Engineer: The target is an acyl carrier protein from Xanthocytophaga, possibly just one domain: MSQILQQLREILKEHFLIQSSVVQPSKTFESDLGMSSLEFTELVVYLEDTYNIQLSDMDLSRVRNVRDLIWCVEQTVK

The starting nanobody, numbered sequentially along its chain, is: QVQLVETGGGLVQAGGSLRLSCAASGSNASTYDMGWFRQAPGKEREFVATIFNDNGNTYYADSVKGRFTISRDNGKNMVYLQMHSLKPEDTAIYYCAAVEFQTTGDPDDFDYWGQGTQVTVSS

A model of the two together, with the target as the first chain:
């Protein structure tokens, strides 16, 4: 958890101006963090580049909250 | 406190099917994320499947995708693992596990465990 969450918080703070303290595993990207679908797509690109991975459209369609995205990244990186 | 009891293990031929059940009891048991782990002889306990309480999302280890299905009966605090196309490599003790909010598939992050049920797949 901690490594990917820390990286996610850094990306959200630096590129989306979302403070790390509000980025918690249970928070949704749309309703809680106020991210548009375009912003979410950009976030995914940052994560894919950071970890040198490709996240499938199928997995991404199921992502609602921060925990969902961390899970997808962890499973793909292993 | 949450108590977990697994049932449904047994001996089955390769290619066969088996359904494991996990009964959860205790205060707030219905609010926990739940999953299945397994441990084969001489190996570390490994993640099999999970179902998230808040949104119902399910996730599977690559080795079981397409063959195993996790499901939950909210009315009875029951979690099931339906296993199909079983292979000798699936032979293990299967454990039900629970945590208030699951963020990883790491067994060390789970607070409550059942005693396990043996699944043996013969060739």
């Amino acid at each position: 958890m901690s490594q990917i969450l820390q990286q996610l918080r850094e990306i959200l703070k630096e590129h989306f101006l979302i403070q790390s303290s509000v980025v918690q595993p249970s928070k949704t990207f749309e309703s809680d963090l106020g991210m548009s679908s375009l912003e979410f797509t950009e976030l995914v690109v940052y994560l894919e580049d950071t970890y040198n991975i490709q996240l499938s459209d199928m997995d991404l369609s199921r992502v609602r909250n921060v925990r969902d995205l961390i899970w997808c990244v962890e499973q793909t990186v292993k | 406190q949450v108590q977990l009891v697994e049932t449904g293990g047994g001996l089955v031929q390769a290619g066969g099917s088996l359904r494991l059940s996990c009964a959860a009891s205790g205060s707030n048991a219905s609010t926990y994320d739940m999953g299945w782990f397994r441990q084969a002889p001489g190996k570390e306990r490994e993640f099999v499947a999970t179902i998230f309480n808040d949104n119902g999302n399910t996730y599977y280890a690559d080795s079981v995708k397409g063959r195993f299905t996790i499901s939950r009966d909210n009315g009875k605090n029951m979690v099931y693992l339906q296993m199909h196309s079983l292979k000798p490599e699936d032979t293990a003790i299967y454990y039900c596990a629970a945590v208030e909010f699951q963020t990883t598939g790491d067994p060390d992050d789970f607070d409550y465990w059942g005693q396990g049920t043996q699944v043996t797949v013969s060739s």

Where do they meet?

Analyst: Mainly on a helical stretch bearing the target's Arg67 and Trp71. The binder's Asp33 and Asp54 form salt bridges with Arg67, while its Phe47, Thr50, Phe52 and Tyr59 lie against Trp71. CDR3 reaches the target's Pro25 loop. All structures and outcomes here are model predictions, not measurements.

Engineer: In CDR3, Thr103 rests on the target's Met1 and Pro25. What about threonine 103 to serine?

Analyst: The predicted effect is negative, with no reliable pose. Losing the methyl group probably weakens nonpolar packing.

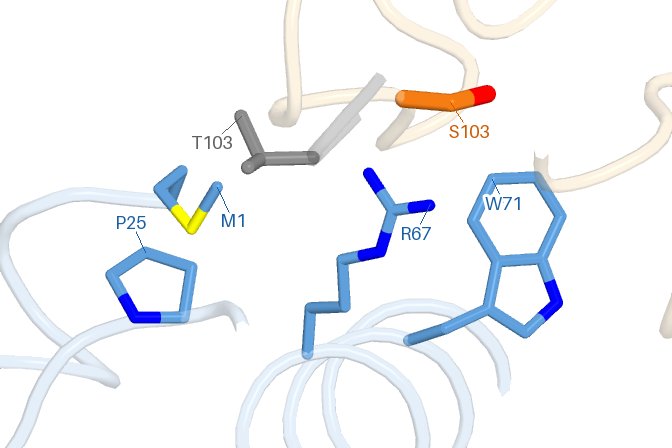
Threonine 103 to serine near target Met1 and Pro25, with the old side chain gray, the new orange and target residues blue. Each close-up shows one of several predicted models, with close polar atoms joined by dashes; the description keeps to bonds found in a majority of the models.

Engineer: Phe101 lies against the target's Pro25, Ser26 and Arg67. Gln102 makes a backbone hydrogen bond to Arg67 and meets Trp71. Phenylalanine 101 to isoleucine, with glutamine 102 to tyrosine?

Analyst: The pair is expected to reduce affinity. Its placement is uncertain, and neither replacement can be singled out.

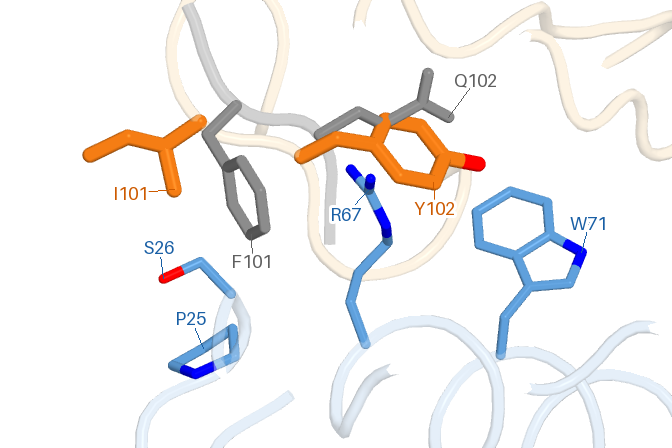
Phenylalanine 101 to isoleucine and glutamine 102 to tyrosine, overlaid on the earlier pose by target Pro25, Arg67 and Trp71.

Engineer: And glutamine 102 to alanine, with threonine 104 to glycine? Thr104 only grazes the target's Met1, Trp71 and Glu74.

Analyst: This variant is predicted to improve binding and becomes the working design. Both new residues brush Trp71, Ala102 also Arg67. The binder's Asn57 gains packing on Arg62, and its Tyr59 on Gln75. Less bulk in CDR3 may let the nanobody settle, though the credit is joint.

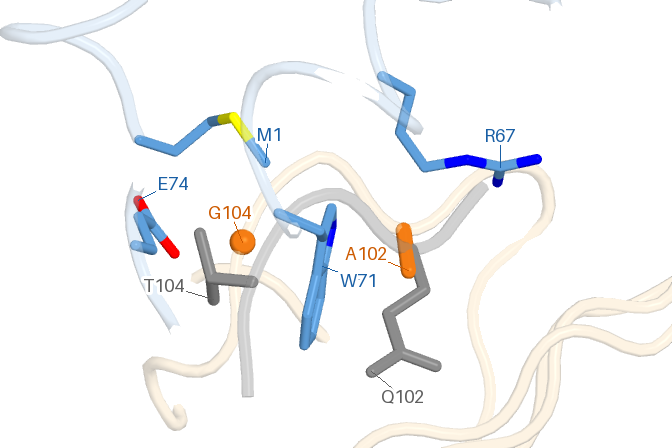
Glutamine 102 to alanine and threonine 104 to glycine beside target Arg67, Trp71 and Glu74.

Engineer: Phe52 in CDR2 sits against the target's Arg67 and Trp71. Phenylalanine 52 to leucine, with glycine 104 back to threonine?

Analyst: Together they are predicted to destabilize the complex, leaving its arrangement unclear. The lost ring or the restored bulk could be responsible.

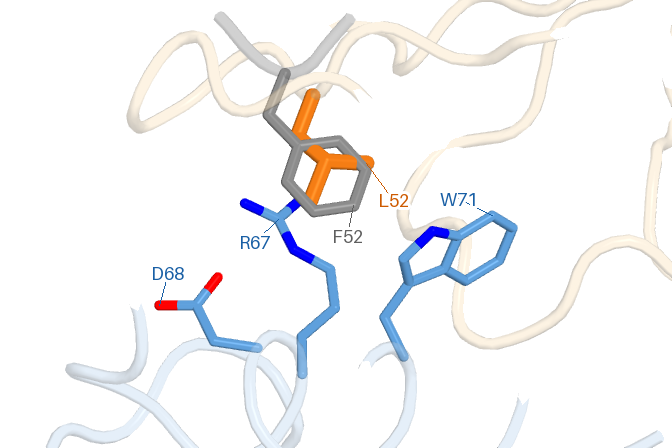
Phenylalanine 52 to leucine near target Arg67 and Trp71.

Engineer: Ala102 lightly contacts those same target residues. Alanine 102 to leucine?

Analyst: That is predicted to be harmful, and no dependable pose emerges. The position seems to favor a small side chain.

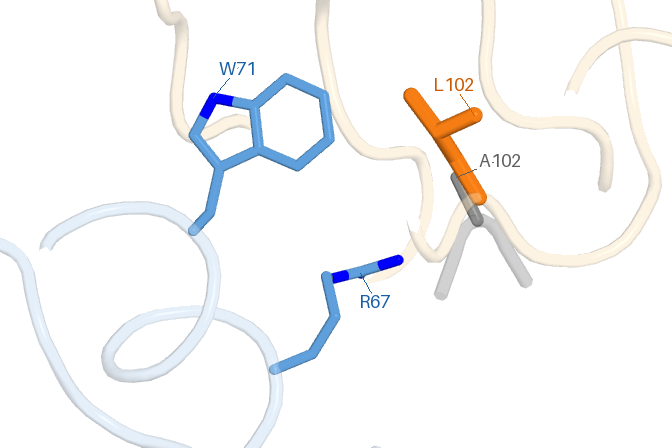
Alanine 102 to leucine beside target Arg67 and Trp71.

Engineer: Asp109 in CDR3 has no lasting contact with the target. Aspartate 109 to glutamate?

Analyst: The predicted effect is strongly negative, and the docking is uncertain. The contacts don't explain it.

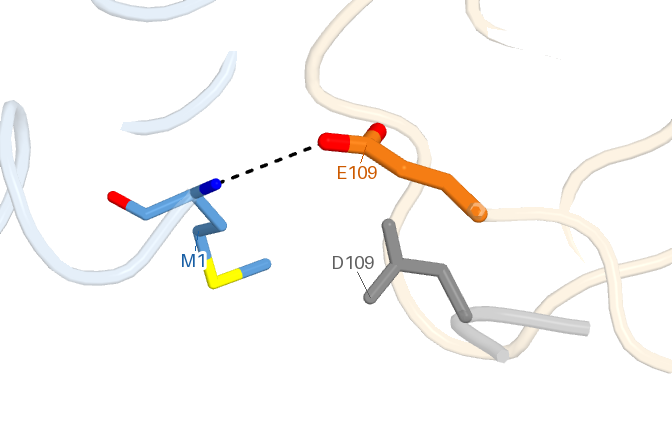
Aspartate 109 to glutamate, shown with target Met1.

Engineer: What about phenylalanine 52 to histidine, with glycine 105 to proline? Gly105 skims the target's Trp71.

Analyst: This is predicted to impair binding, without a trustworthy structure. Histidine is more polar and proline restricts the backbone, so either may matter.

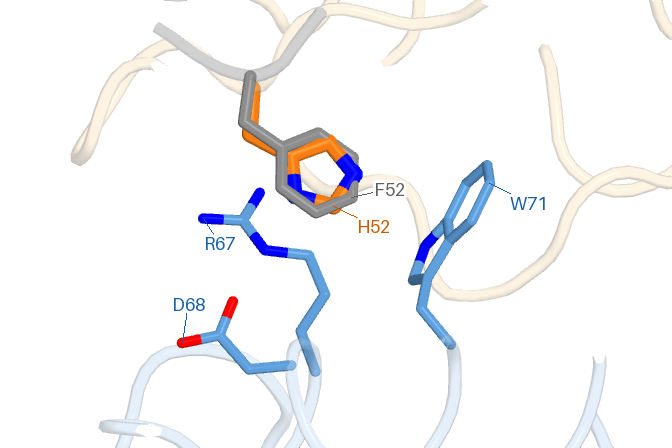
Phenylalanine 52 to histidine near target Arg67 and Trp71.

Engineer: Tyr59 in CDR2 leans on the target's Trp71 and Gln75. Tyrosine 59 to lysine?

Analyst: It is expected to reduce affinity sharply. No convincing pose remains, but a flexible, charged chain probably substitutes poorly for a ring against tryptophan.

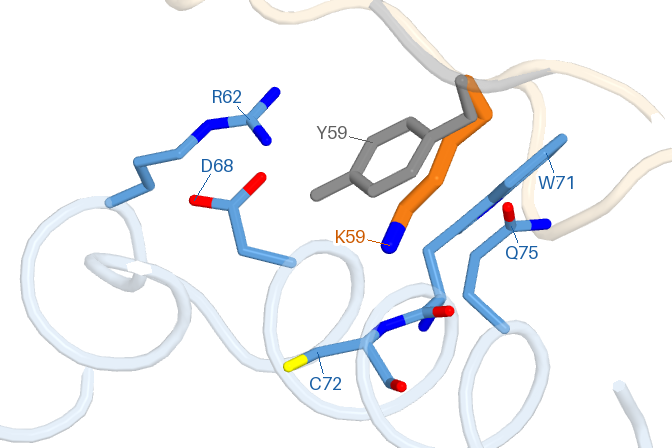
Tyrosine 59 to lysine, overlaid on the earlier pose by target Trp71 and Gln75.

Engineer: Asp54 in CDR2 pairs with the target's Arg67. Aspartate 54 to glutamate, with phenylalanine 101 to isoleucine at the Pro25 loop?

Analyst: The predicted effect is negative. With the pose unresolved, the two contributions can't be separated.

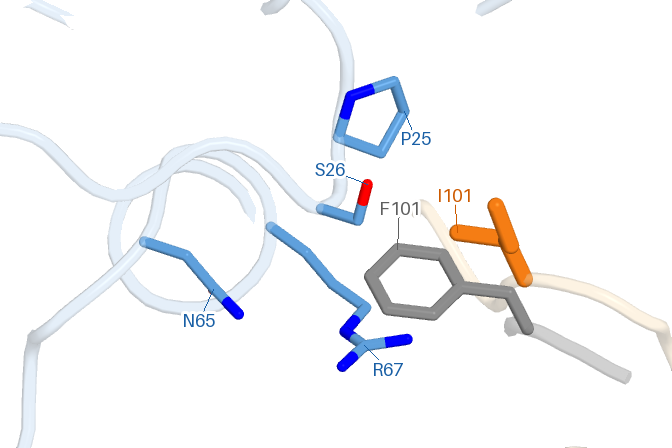
Phenylalanine 101 to isoleucine near target Pro25, Ser26 and Arg67.

Engineer: Phenylalanine 52 to arginine, with glycine 104 to serine? Both old residues touch the target's Trp71, the glycine only faintly.

Analyst: That is predicted to be very harmful, and the binder finds no clear placement. A positive charge beside the target's Arg67 may be repelled, though the serine could contribute.

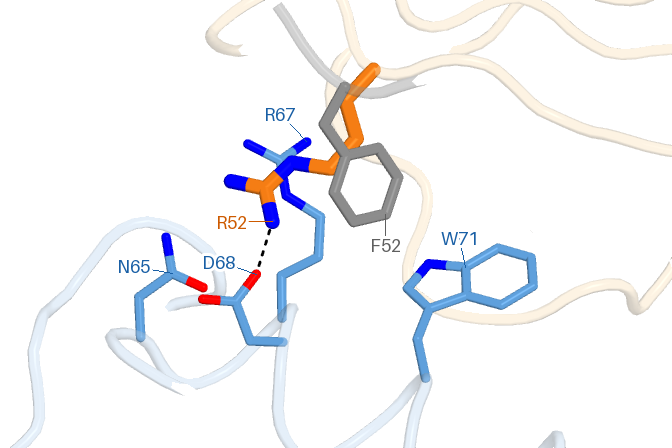
Phenylalanine 52 to arginine near target Arg67, Asp68 and Trp71.

Engineer: Thr58 in CDR2 just reaches the target's Arg62. Threonine 58 to tyrosine, with phenylalanine 101 to valine?

Analyst: The combination is predicted to destabilize the complex. Its geometry is doubtful, but tyrosine might crowd its neighbors, or valine cover too little of the Pro25 loop.

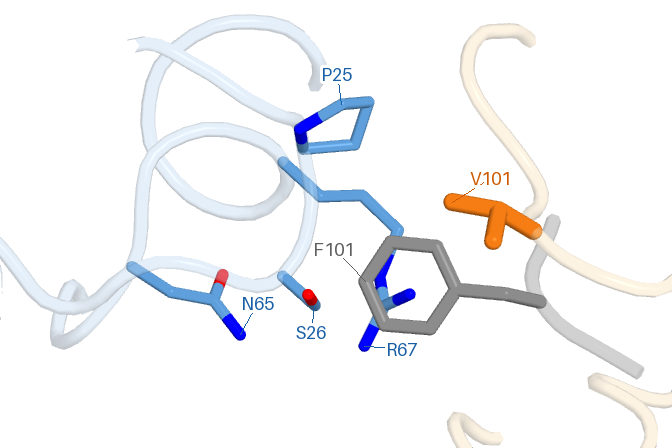
Phenylalanine 101 to valine near target Pro25, Ser26 and Arg67.

Engineer: Two of the binder's rings on Trp71 could trade identities: phenylalanine 52 to tyrosine and tyrosine 59 to phenylalanine?

Analyst: The swap is predicted to impair binding severely, with no credible pose. Only hydroxyl groups change, so aromatic character alone seems insufficient at one or both positions.

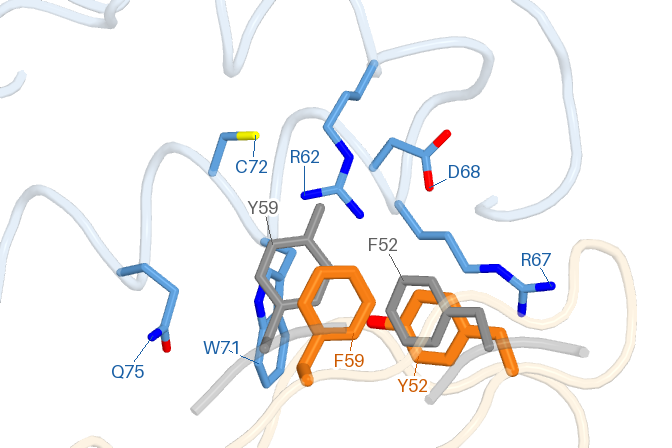
Phenylalanine 52 to tyrosine and tyrosine 59 to phenylalanine near target Arg67, Trp71 and Gln75.

Engineer: And aspartate 54 to glutamate alone, at the Arg67 salt bridge?

Analyst: The predicted effect is strongly negative, and the pose is unreliable. The charge is unchanged, so the extra methylene probably misplaces the carboxylate.

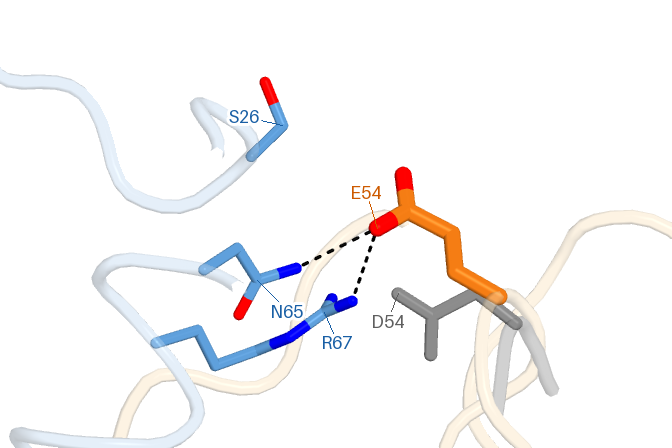
Aspartate 54 to glutamate near target Asn65 and Arg67.

Engineer: What about glycine 105 to serine, where the binder skims Trp71?

Analyst: This is predicted to stabilize the complex, and the working design adopts it. Ser105 rests on Trp71 and hydrogen-bonds to the target's Glu74 through backbone and side chain. The binder's Ala102 now presses on Trp71, while its Thr103 meets Ile70 and forms a backbone hydrogen bond to Ser2. A small hydrogen-bond donor facing an acid seems to anchor the loop.

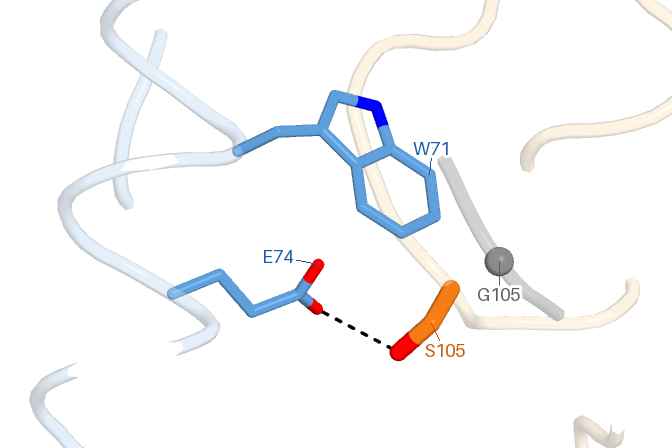
Glycine 105 to serine beside target Trp71 and Glu74.

Engineer: Asn57 in CDR2 lies against the target's Arg62, and Thr103 contacts Ser2, Pro25 and Ile70. Asparagine 57 to glutamate, with threonine 103 to isoleucine?

Analyst: The pair is expected to reduce affinity greatly. No dependable structure shows which is responsible, but an acid near arginine evidently guarantees nothing.

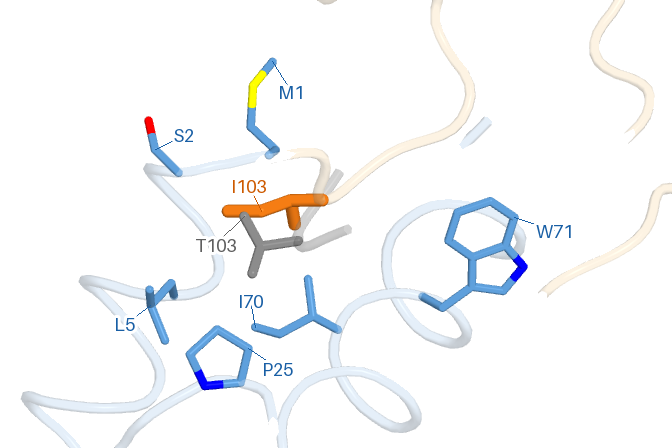
Threonine 103 to isoleucine near target Ser2, Pro25 and Ile70.

Engineer: Phe101 still covers the target's Pro25, Ser26 and Arg67, and Asp109 now grazes Ser2. Phenylalanine 101 to isoleucine, with aspartate 109 to glutamate?

Analyst: Here they are predicted to be helpful, and both join the working design. Ile101 keeps the same partners, and Glu109 brushes Met1 and Ser2, which hardly explains the gain. Both appeared in unfavorable variants before Ser105, so their effects may depend on each other or on the anchored loop.

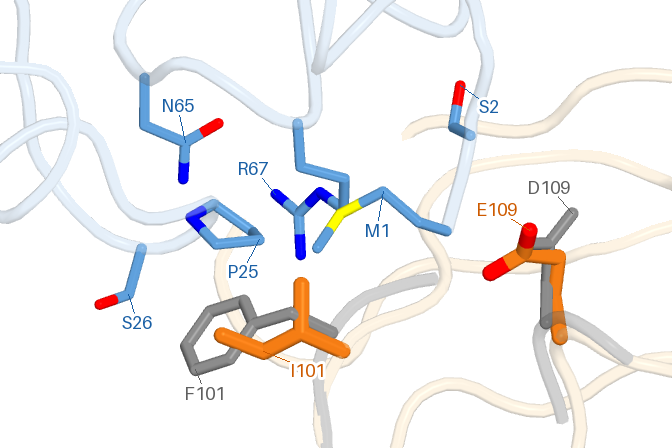
Phenylalanine 101 to isoleucine and aspartate 109 to glutamate near target Met1, Ser2, Pro25 and Arg67.

Engineer: Thr103 now rests on the target's Pro25 and Ile70. Threonine 103 to isoleucine by itself?

Analyst: It is expected to enhance affinity and is carried forward. Ile103 keeps both contacts and adds packing on Ser2. More hydrocarbon probably suits this largely nonpolar patch. That casts suspicion on Glu57 in the earlier pairing, although CDR3 has changed since.

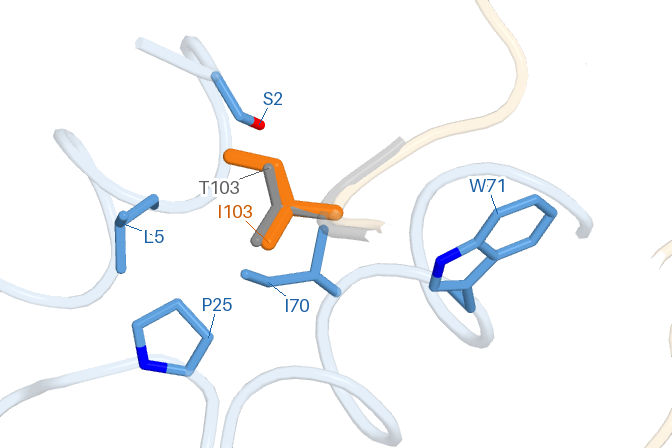
Threonine 103 to isoleucine beside target Ser2, Pro25 and Ile70.

Engineer: Asp33 in CDR1 forms a salt bridge with the target's Arg67, and Tyr59 meets Trp71 and Gln75. Aspartate 33 to glutamate, with tyrosine 59 to valine?

Analyst: The predicted effect is strongly negative, with no secure pose. The longer acid might distort the bridge, or the missing ring expose Trp71.

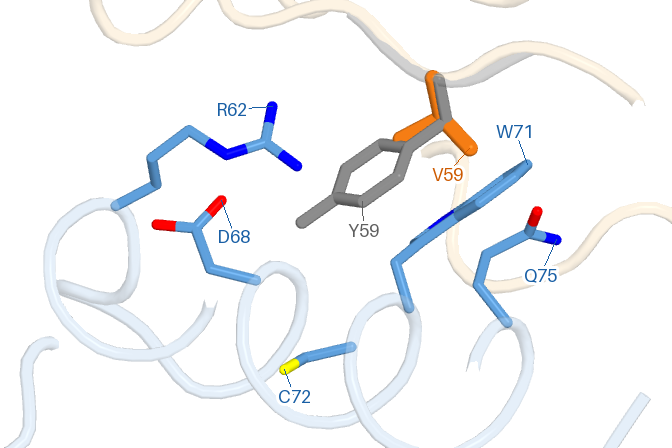
Tyrosine 59 to valine, overlaid on the earlier pose by target Trp71 and Gln75.

Engineer: Which design is best overall?

Analyst: The working design with Ile101, Ala102, Ile103, Gly104, Ser105 and Glu109, all in CDR3. Its interface is modelled confidently, and it is predicted to bind far better than the start: QVQLVETGGGLVQAGGSLRLSCAASGSNASTYDMGWFRQAPGKEREFVATIFNDNGNTYYADSVKGRFTISRDNGKNMVYLQMHSLKPEDTAIYYCAAVEIAIGSDPDEFDYWGQGTQVTVSS

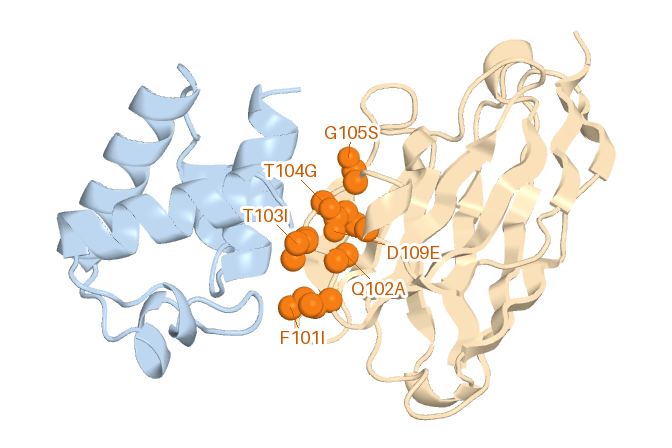
The final complex, with the target pale blue, the binder pale orange and the replaced side chains as orange spheres.

Engineer: What does this target want from a binder?

Analyst: The predictions favor short acids at binder positions 33 and 54 for the target's Arg67, and packing around its Trp71 from Phe47, Thr50, Phe52 and Tyr59. The binder's Asn55, Asn57 and Thr58 add hydrogen bonds to Asp68 and Arg62. In CDR3, they favor nonpolar side chains at 101 and 103 against Pro25, small residues at 102 and 104, and serine at 105 for Glu74. Glu109 is favorable only in combination.

They disfavor lengthening Asp54, putting leucine at 102, trimming 103 to serine and placing lysine at 59. Every variant altering Phe52 or Tyr59 is predicted to bind worse, though most carry a second replacement, so those rings look worth keeping.